Shaping a nanobody against the phosphatase RsbX

How does a binder cover greasy patches of protein surface while satisfying the charged groups around them? This site on the phosphoserine phosphatase RsbX from Marinococcus mixes leucine, isoleucine and valine with arginine, lysine and glutamate across helices, strands and loops. Every structure and outcome here is a computer prediction, and none has been confirmed by experiment.

The target sequence is: MTDSTSNTQVNTAVFQKTKPGNRVCGDSYLIVETEDFFLCSVTDGLGSGEGARQSAEIAMNIIRAHKHEAIPMLLERCNRALVSERGVVLAIIKVCYKEQELIYGSIGNITCYISADNEDIFRPIPTKGYLSGRKFQYRLEYVPFEKGISFVLHSDGMTVSSEDQRSLLYMQSAEEYKNKLAEKAENENDDVTLMVGSLG

The starting nanobody is: QLQLVESGGGLVQAGGSMRLSCAASGTISYILVGWHRQAPGKQRELVARILGGWKEYDDSVKGRFTISRDNTKNTVYLQMNSLKVEDTAVYYCAAITPVYIVTDDDPYYWGQGTQVTVSS

Predicted complex (target, then binder):
Amino acid sequence: MTDSTSNTQVNTAVFQKTKPGNRVCGDSYLIVETEDFFLCSVTDGLGSGEGARQSAEIAMNIIRAHKHEAIPMLLERCNRALVSERGVVLAIIKVCYKEQELIYGSIGNITCYISADNEDIFRPIPTKGYLSGRKFQYRLEYVPFEKGISFVLHSDGMTVSSEDQRSLLYMQSAEEYKNKLAEKAENENDDVTLMVGSLG
Amino acid sequence: QLQLVESGGGLVQAGGSMRLSCAASGTISYILVGWHRQAPGKQRELVARILGGWKEYDDSVKGRFTISRDNTKNTVYLQMNSLKVEDTAVYYCAAITPVYIVTDDDPYYWGQGTQVTVSS
Repeated sequence: MTDSTSNTQVNTAVFQKTKPGNRVCGDSYLIVETEDFFLCSVTDGLGSGEGARQSAEIAMNIIRAHKHEAIPMLLERCNRALVSERGVVLAIIKVCYKEQELIYGSIGNITCYISADNEDIFRPIPTKGYLSGRKFQYRLEYVPFEKGISFVLHSDGMTVSSEDQRSLLYMQSAEEYKNKLAEKAENENDDVTLMVGSLG
Repeated sequence: QLQLVESGGGLVQAGGSMRLSCAASGTISYILVGWHRQAPGKQRELVARILGGWKEYDDSVKGRFTISRDNTKNTVYLQMNSLKVEDTAVYYCAAITPVYIVTDDDPYYWGQGTQVTVSS
């Protein structure tokens, strides 16, 4: 019997909602699926509306154009492209299939929590700041795994209780877990972007 | 759907200058737009591209070509100076669709192309 859960790709689920009263969401996201790695990002453009969206879209398109480069270089390229823009905060996750390693990079207040091999929850500590063409500092973390890995990224337009974060350990599917969290976020008065991913 | 129309190509002597224009049917302020070229018998290759404040050039054209844009006219330009015979090609304007999920191959919208011929 072939492994019915065997796959070489991260499974993802995304929920996104625009702040009531705005025509465009100031958050954006990106998912990159390749044979060798999975990459995703959640980005929050500073402010709201069209200017925030433009900043977020520039960042996502830079990451797309340079998707094979290491996260520190992606952050540097985003920063240079955002000169004279409002700026963004963002988080990037890259899952390297052959290396069996999740790489996390971020600047600002995108929330992340990760479980490798259904062990306890790891919450990378984000750095303060944003990307707008000026000097910046970022957080970089490496999380090895053997059996599987699960993660969540979300913008600051929602909060997730400690109990719900811990329920990641018991997640049956990315879609079901996303729906559980999204139900609680539907009435938030802000842009919301939530991304759930799992491998294994 | 975004449409791209190139103009400005033609015949020019080596050492001369030419400006190509790419008029877009919609907003280009936050999408990746670029120029590619295809010489006879060769594969299409990137020449230059622009997104926000970021620009990128192929090494063969650095210092000679300049990409720019006018967001109020939804137009991207390629200023080509010090042209060489090896710059002879069909030049294409291209834009990447703004999609949330991408794979190894990025989908491009392409213009029709404009011929640039550099005579010795």

Numbering runs sequentially along each chain, without an antibody scheme. Every replacement is in the nanobody, whose binding loops are CDR1, CDR2 and CDR3, and each candidate is built from and compared with the best design so far.

What does Leu32Ile + Glu56Leu do, given that neither Leu32 in CDR1 nor Glu56 in CDR2 keeps a steady contact with the target? Predicted binding is greatly reduced, and the candidate cannot be placed reliably on RsbX. The original contacts do not explain the loss.

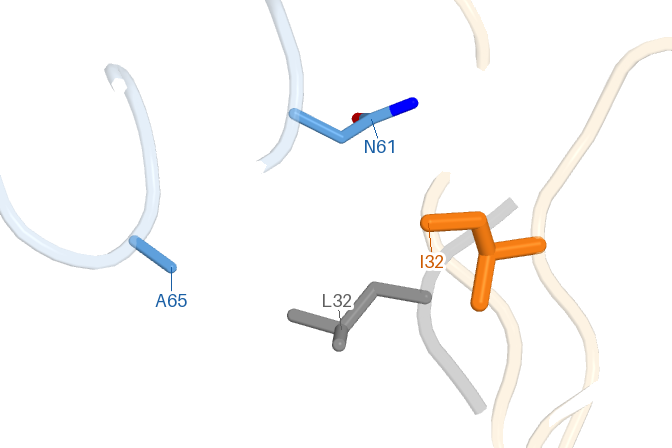
Leu32Ile is shown near target Asn61 and Ala65, with the old side chain gray, the new one orange and target residues blue. The close-ups each come from a single predicted structure, whose polar contacts are dashed; some don't hold up in repeat predictions, and the text doesn't count them.

In CDR1, Tyr30 grazes target Glu57 and Asn61, while Leu51 in CDR2 rests against target Ile58 and Asn61. How does Tyr30Lys + Leu51Phe fare? It underperforms badly in silico and has no dependable binding position. Phenylalanine may crowd the target helix, or lysine may be a poor substitute for an aromatic ring, but the effects cannot be separated.

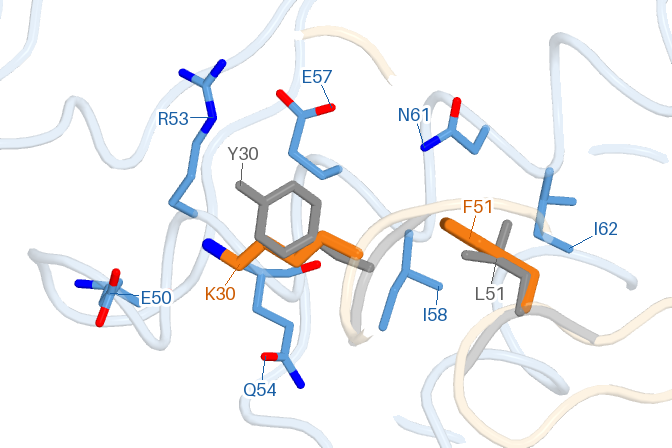
Tyr30Lys + Leu51Phe is overlaid on the earlier design's pose, near target Glu57, Ile58 and Asn61.

CDR3 residues Ile96 and Val102 both lean on target Arg64, and Val102 also forms backbone hydrogen bonds with target Ile31 and Glu33. What follows from Ile96Val + Val102Gly? The predicted effect is negative, and the arrangement of the complex becomes uncertain. Both replacements remove hydrocarbon, which may weaken packing against the long stem of the arginine.

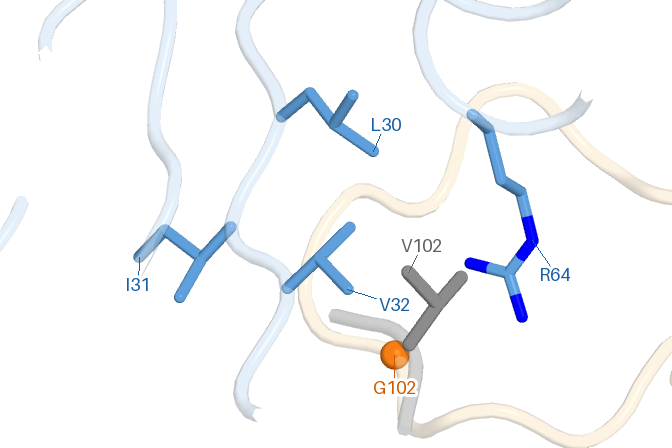
Val102Gly is shown with target Leu30, Ile31, Val32 and Arg64.

Tyr100 in CDR3 lies against target Tyr29, hydrogen-bonds to target Arg53 and pairs its backbone with that of target Ile31. What happens with Tyr100Gly? Predicted binding is improved, making this the best design so far. Gly100 keeps the backbone bond, while binder Ser29 gains a hydrogen bond to target Glu50 and binder Tyr30 meets target Val24. Binder Thr97, Thr103 and Asp104 give up interactions with target Arg64, Lys67 and Thr34, respectively. Glycine's small size and flexibility may let the whole nanobody settle more comfortably.

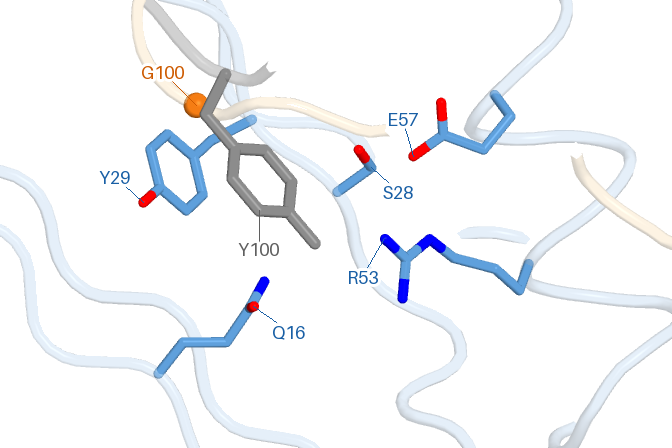
Tyr100Gly is shown with target Tyr29, Arg53 and Glu57.

Nearby in CDR3, Thr97 now only brushes target Arg64, and Ile101 sits against target Ile31. Where does Thr97Gly + Ile101Trp lead? This candidate outperforms the best design so far in silico, and both replacements are carried forward. Gly97 has no lasting contact, whereas Trp101 spreads over target Asp3, Ser4, Thr5, Thr12 and Ile31. Either added loop flexibility or the broader ring surface could be responsible.

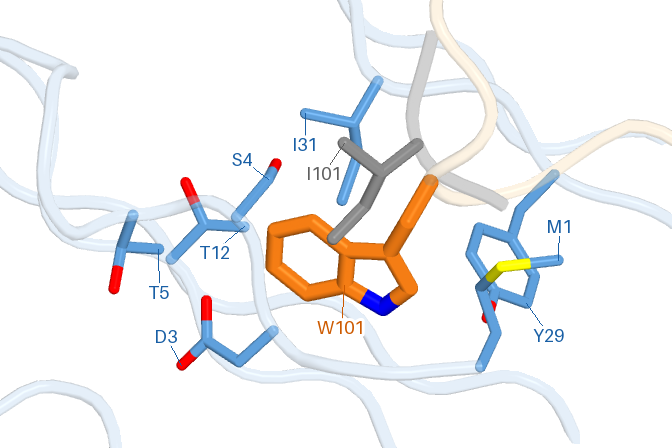
Ile101Trp is shown with target Asp3, Ser4, Thr5, Thr12 and Ile31.

What if Trp101Ile alone removes that ring from the target's N-terminal segment and Ile31? Predicted binding is essentially unchanged, so the tryptophan version remains the reference. The restored isoleucine contacts only target Ile31. The wider footprint apparently adds little, which points to Thr97Gly as the source of the preceding gain.

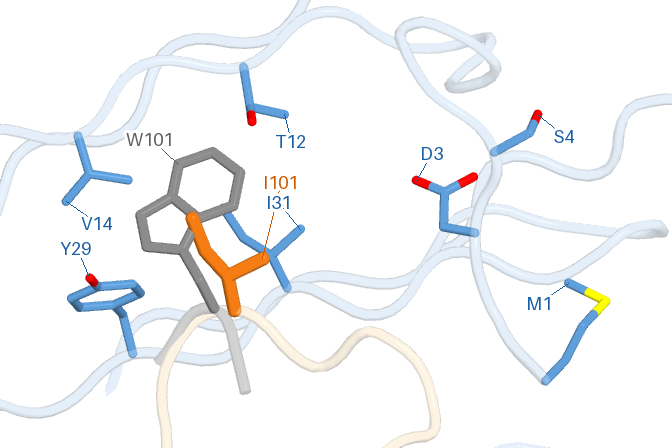
Trp101Ile is shown with target Asp3, Ser4, Thr12 and Ile31.

At this stage, Gly100 in CDR3 pairs its backbone with target Tyr29 and Ile31. How does the design respond to Gly100Ile? The replacement is predicted to be severely damaging, and no trustworthy complex emerges. Isoleucine branches right beside the backbone and may obstruct the close approach to the target strand.

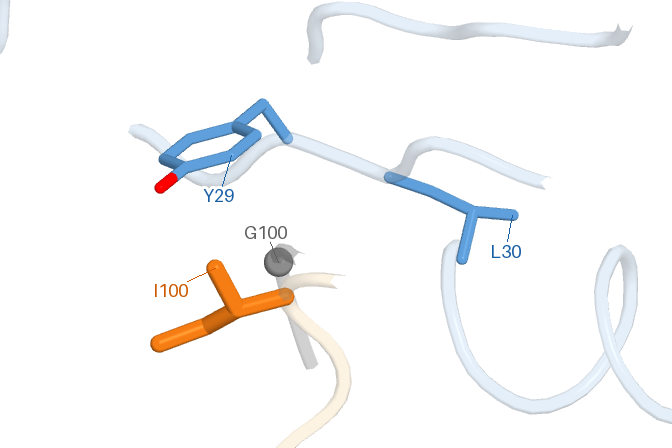
Gly100Ile is shown with target Tyr29 and Leu30.

Binder Trp101 still covers target Ile31 and the N-terminal segment, while Tyr108, later in CDR3, has no regular partner on the target. What comes of Trp101Ile + Tyr108Asp? The predicted effect is positive, and this becomes the best design so far. Ile101 touches target Ile31, and Asp108 makes no steady contact. However, binder Val102 gains packing against target Val32, and binder Asp105 forms a salt bridge with target Arg64. Since Trp101Ile alone is neutral, Tyr108Asp probably supplies the benefit, perhaps by shifting the loop or complementing the target's basic residues from a distance.

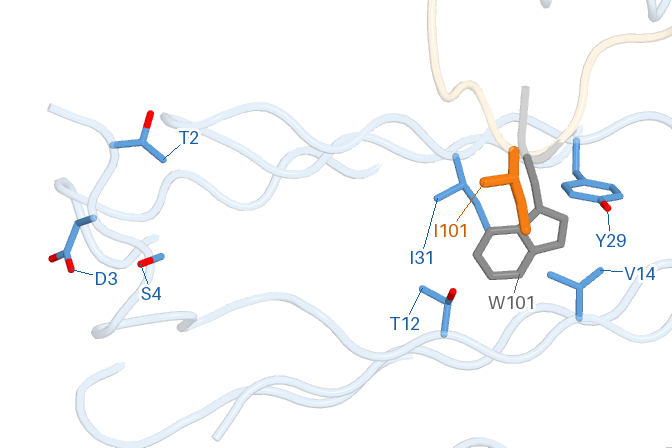
Trp101Ile is shown with target Thr12, Val14, Tyr29 and Ile31.

With Gly100 in CDR3 bonded to the backbone of target Ile31, how does the small, polar side chain of Gly100Thr fare? Predicted binding is sharply reduced. Thr100 loses the bond and merely skims target Tyr29, Leu30 and Ile31, while binder Val102 parts from target Val32. Threonine branches like isoleucine, suggesting that shape matters more than polarity here.

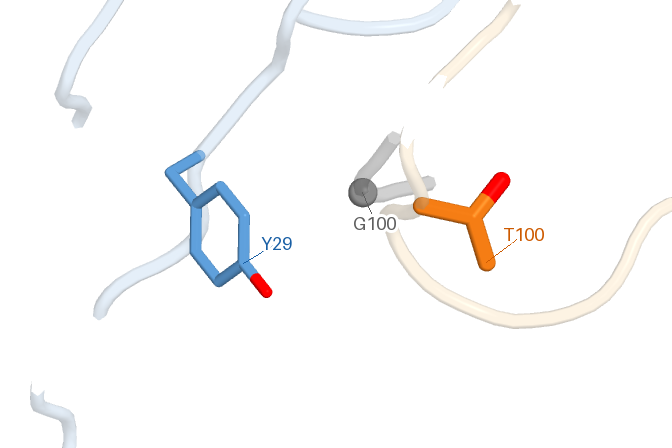
Gly100Thr is shown beside target Tyr29.

Next along CDR3, Ile101 rests on target Ile31. What is the effect of Ile101Thr? It is predicted to be tolerated, with no clear gain, so isoleucine stays. Threonine keeps the same contact. Tryptophan, isoleucine and threonine all perform similarly, so this position appears to ask little of its side chain.

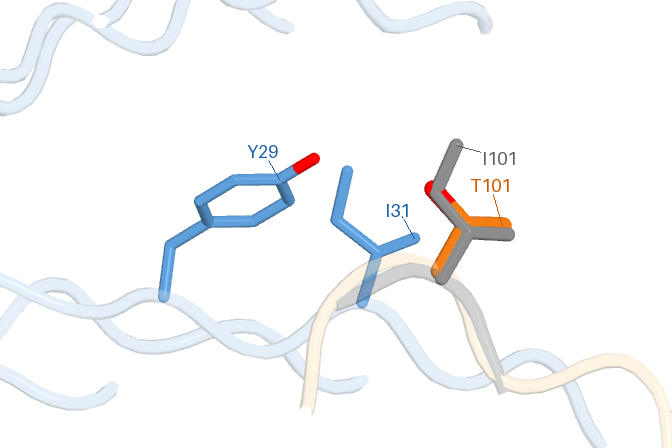
Ile101Thr is shown with target Tyr29 and Ile31.

Pro98 in CDR3 lightly touches target Arg53 and Glu57, while Val102 nestles among target Leu30, Val32 and Arg64 and bonds to the backbone of target Ile31. What about Pro98Gly + Val102Asp? The candidate underperforms by a wide margin in silico, with no reliable placement. Losing proline may loosen the loop, and burying a carboxylate against hydrocarbon is usually costly. Either could account for the result.

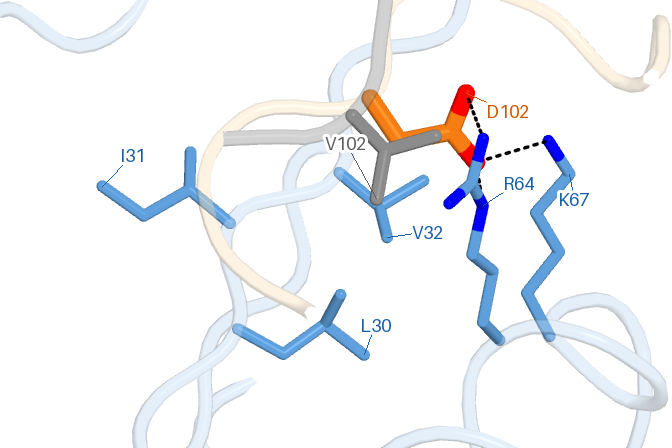
Val102Asp is shown with target Leu30, Ile31, Val32, Arg64 and Lys67.

In CDR2, Arg49 just reaches target Ala65, and Leu51 lies against target Glu57 and Ile58. How does Arg49Gln + Leu51Ile compare? Predicted binding is about the same, and the pair is not adopted. Ile51 preserves the leucine's contacts, while Gln49 has no steady partner. Binder Glu56 gains a hydrogen bond to target His66, but binder Trp54 loses contact with target Ile58 and Asn61. These shifts may roughly cancel.

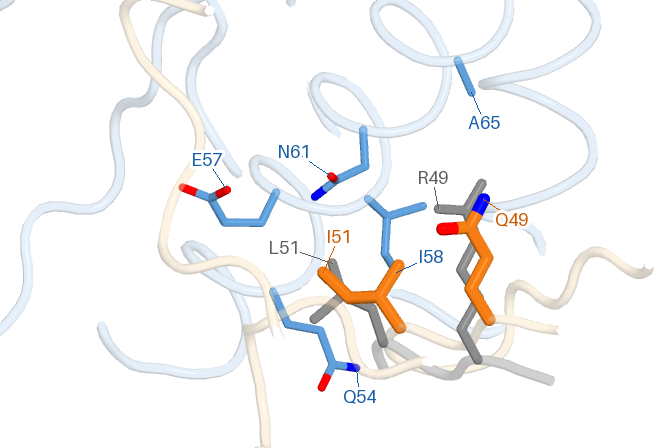
Arg49Gln + Leu51Ile is shown with target Glu57, Ile58, Asn61 and Ala65.

What does Pro98Arg do on its own, at the point where CDR3 grazes target Arg53 and Glu57? Its predicted effect is strongly negative, leaving the binding position unresolved. Both candidates that remove this proline fare poorly, consistent with its ring holding the loop in shape. Arginine's bulk, or repulsion from target Arg53, could also contribute.

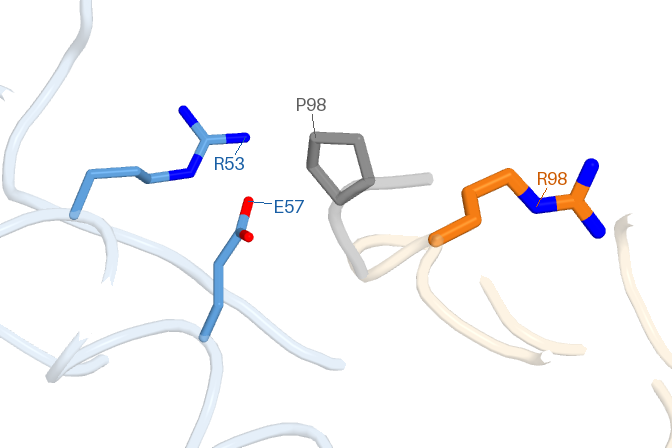
Pro98Arg is shown with target Arg53 and Glu57.

Gly52 in CDR2 makes faint contact with target Gln54, Ile58 and Glu85, and the backbone of neighbouring Gly53 hydrogen-bonds to that glutamate. What results from Gly52Phe + Gly53Arg? The pair is predicted to be highly damaging and yields no convincing complex. Large side chains may not fit so near the target, or the turn may need backbone angles that favor glycine.

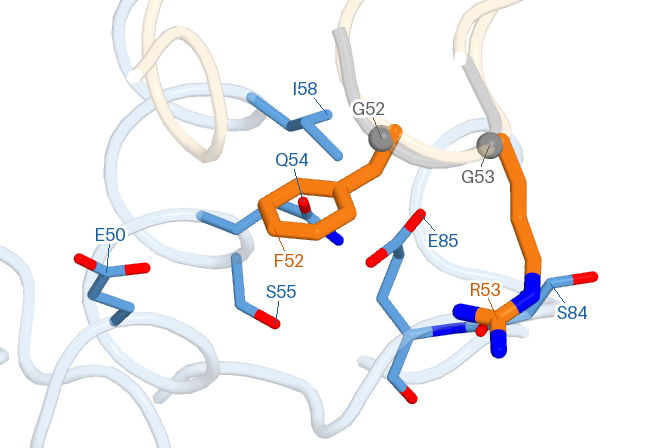
Gly52Phe + Gly53Arg is overlaid on the earlier design's pose, near target Gln54, Ile58 and Glu85.

Asp104 in CDR3 makes a backbone hydrogen bond to target Arg64. How does Asp104Tyr turn out? Predicted binding is much reduced. Tyr104 scarcely reaches the arginine, and binder Asp105 loses its salt bridge to it. The aspartate may help through both its charge and its influence on loop shape, even though its direct contact involves the backbone.

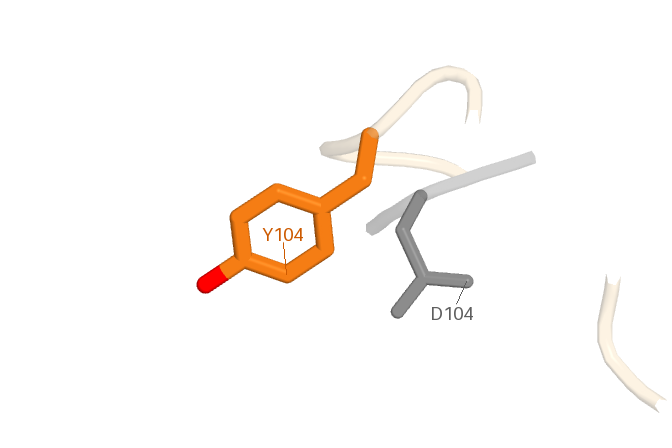
Asp104Tyr is shown with no target residue close enough to be drawn.

The best design overall carries Thr97Gly + Tyr100Gly + Tyr108Asp. It far outperforms the starting nanobody in silico, and its interface is predicted with confidence.

Its sequence is: QLQLVESGGGLVQAGGSMRLSCAASGTISYILVGWHRQAPGKQRELVARILGGWKEYDDSVKGRFTISRDNTKNTVYLQMNSLKVEDTAVYYCAAIGPVGIVTDDDPDYWGQGTQVTVSS

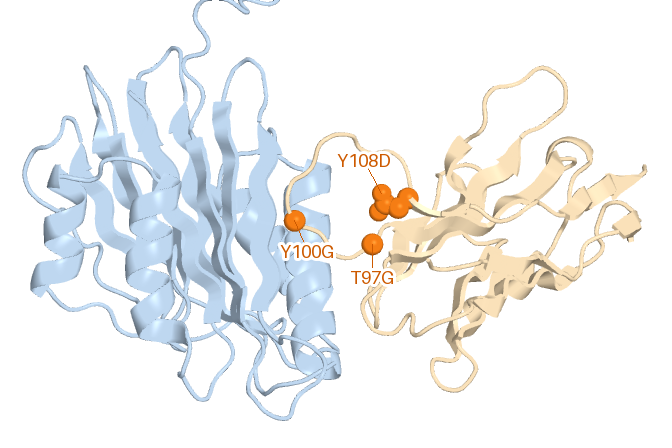
The final complex is shown with the target pale blue, the binder pale orange and the side chains that differ from the start as orange spheres.

What, then, does RsbX want from a binder? The predictions favor a CDR3 that pairs with the backbone of target Ile31 through Gly100 and Val102, with the compact, nonpolar valine against target Leu30, Val32 and Arg64. Binder Val99 adds hydrophobic contact with target Leu30 and Met60, and binder Ile96 with target Arg64. They also favor acidic residues at binder positions 104 and 105, facing the target's Arg64 and Lys67 patch. Glycine at 97 and aspartate at 108 appear to help indirectly, while position 101 is permissive.

On the helical face, the favored design sets an aliphatic residue at 51 and aromatic Trp54 around target Ile58, with binder Tyr30 against target Val24, Glu50, Arg53 and Gln54. Binder Ser29, Gly53 and framework Arg69 supply hydrogen bonds to target Glu50, Glu85 and Gln54, respectively. The predictions argue against branched side chains at binder position 100, arginine at 98 and tyrosine at 104. Less certainly, because those replacements come in pairs, they also discourage bulk at 51 to 53 and glycine or aspartate at 102.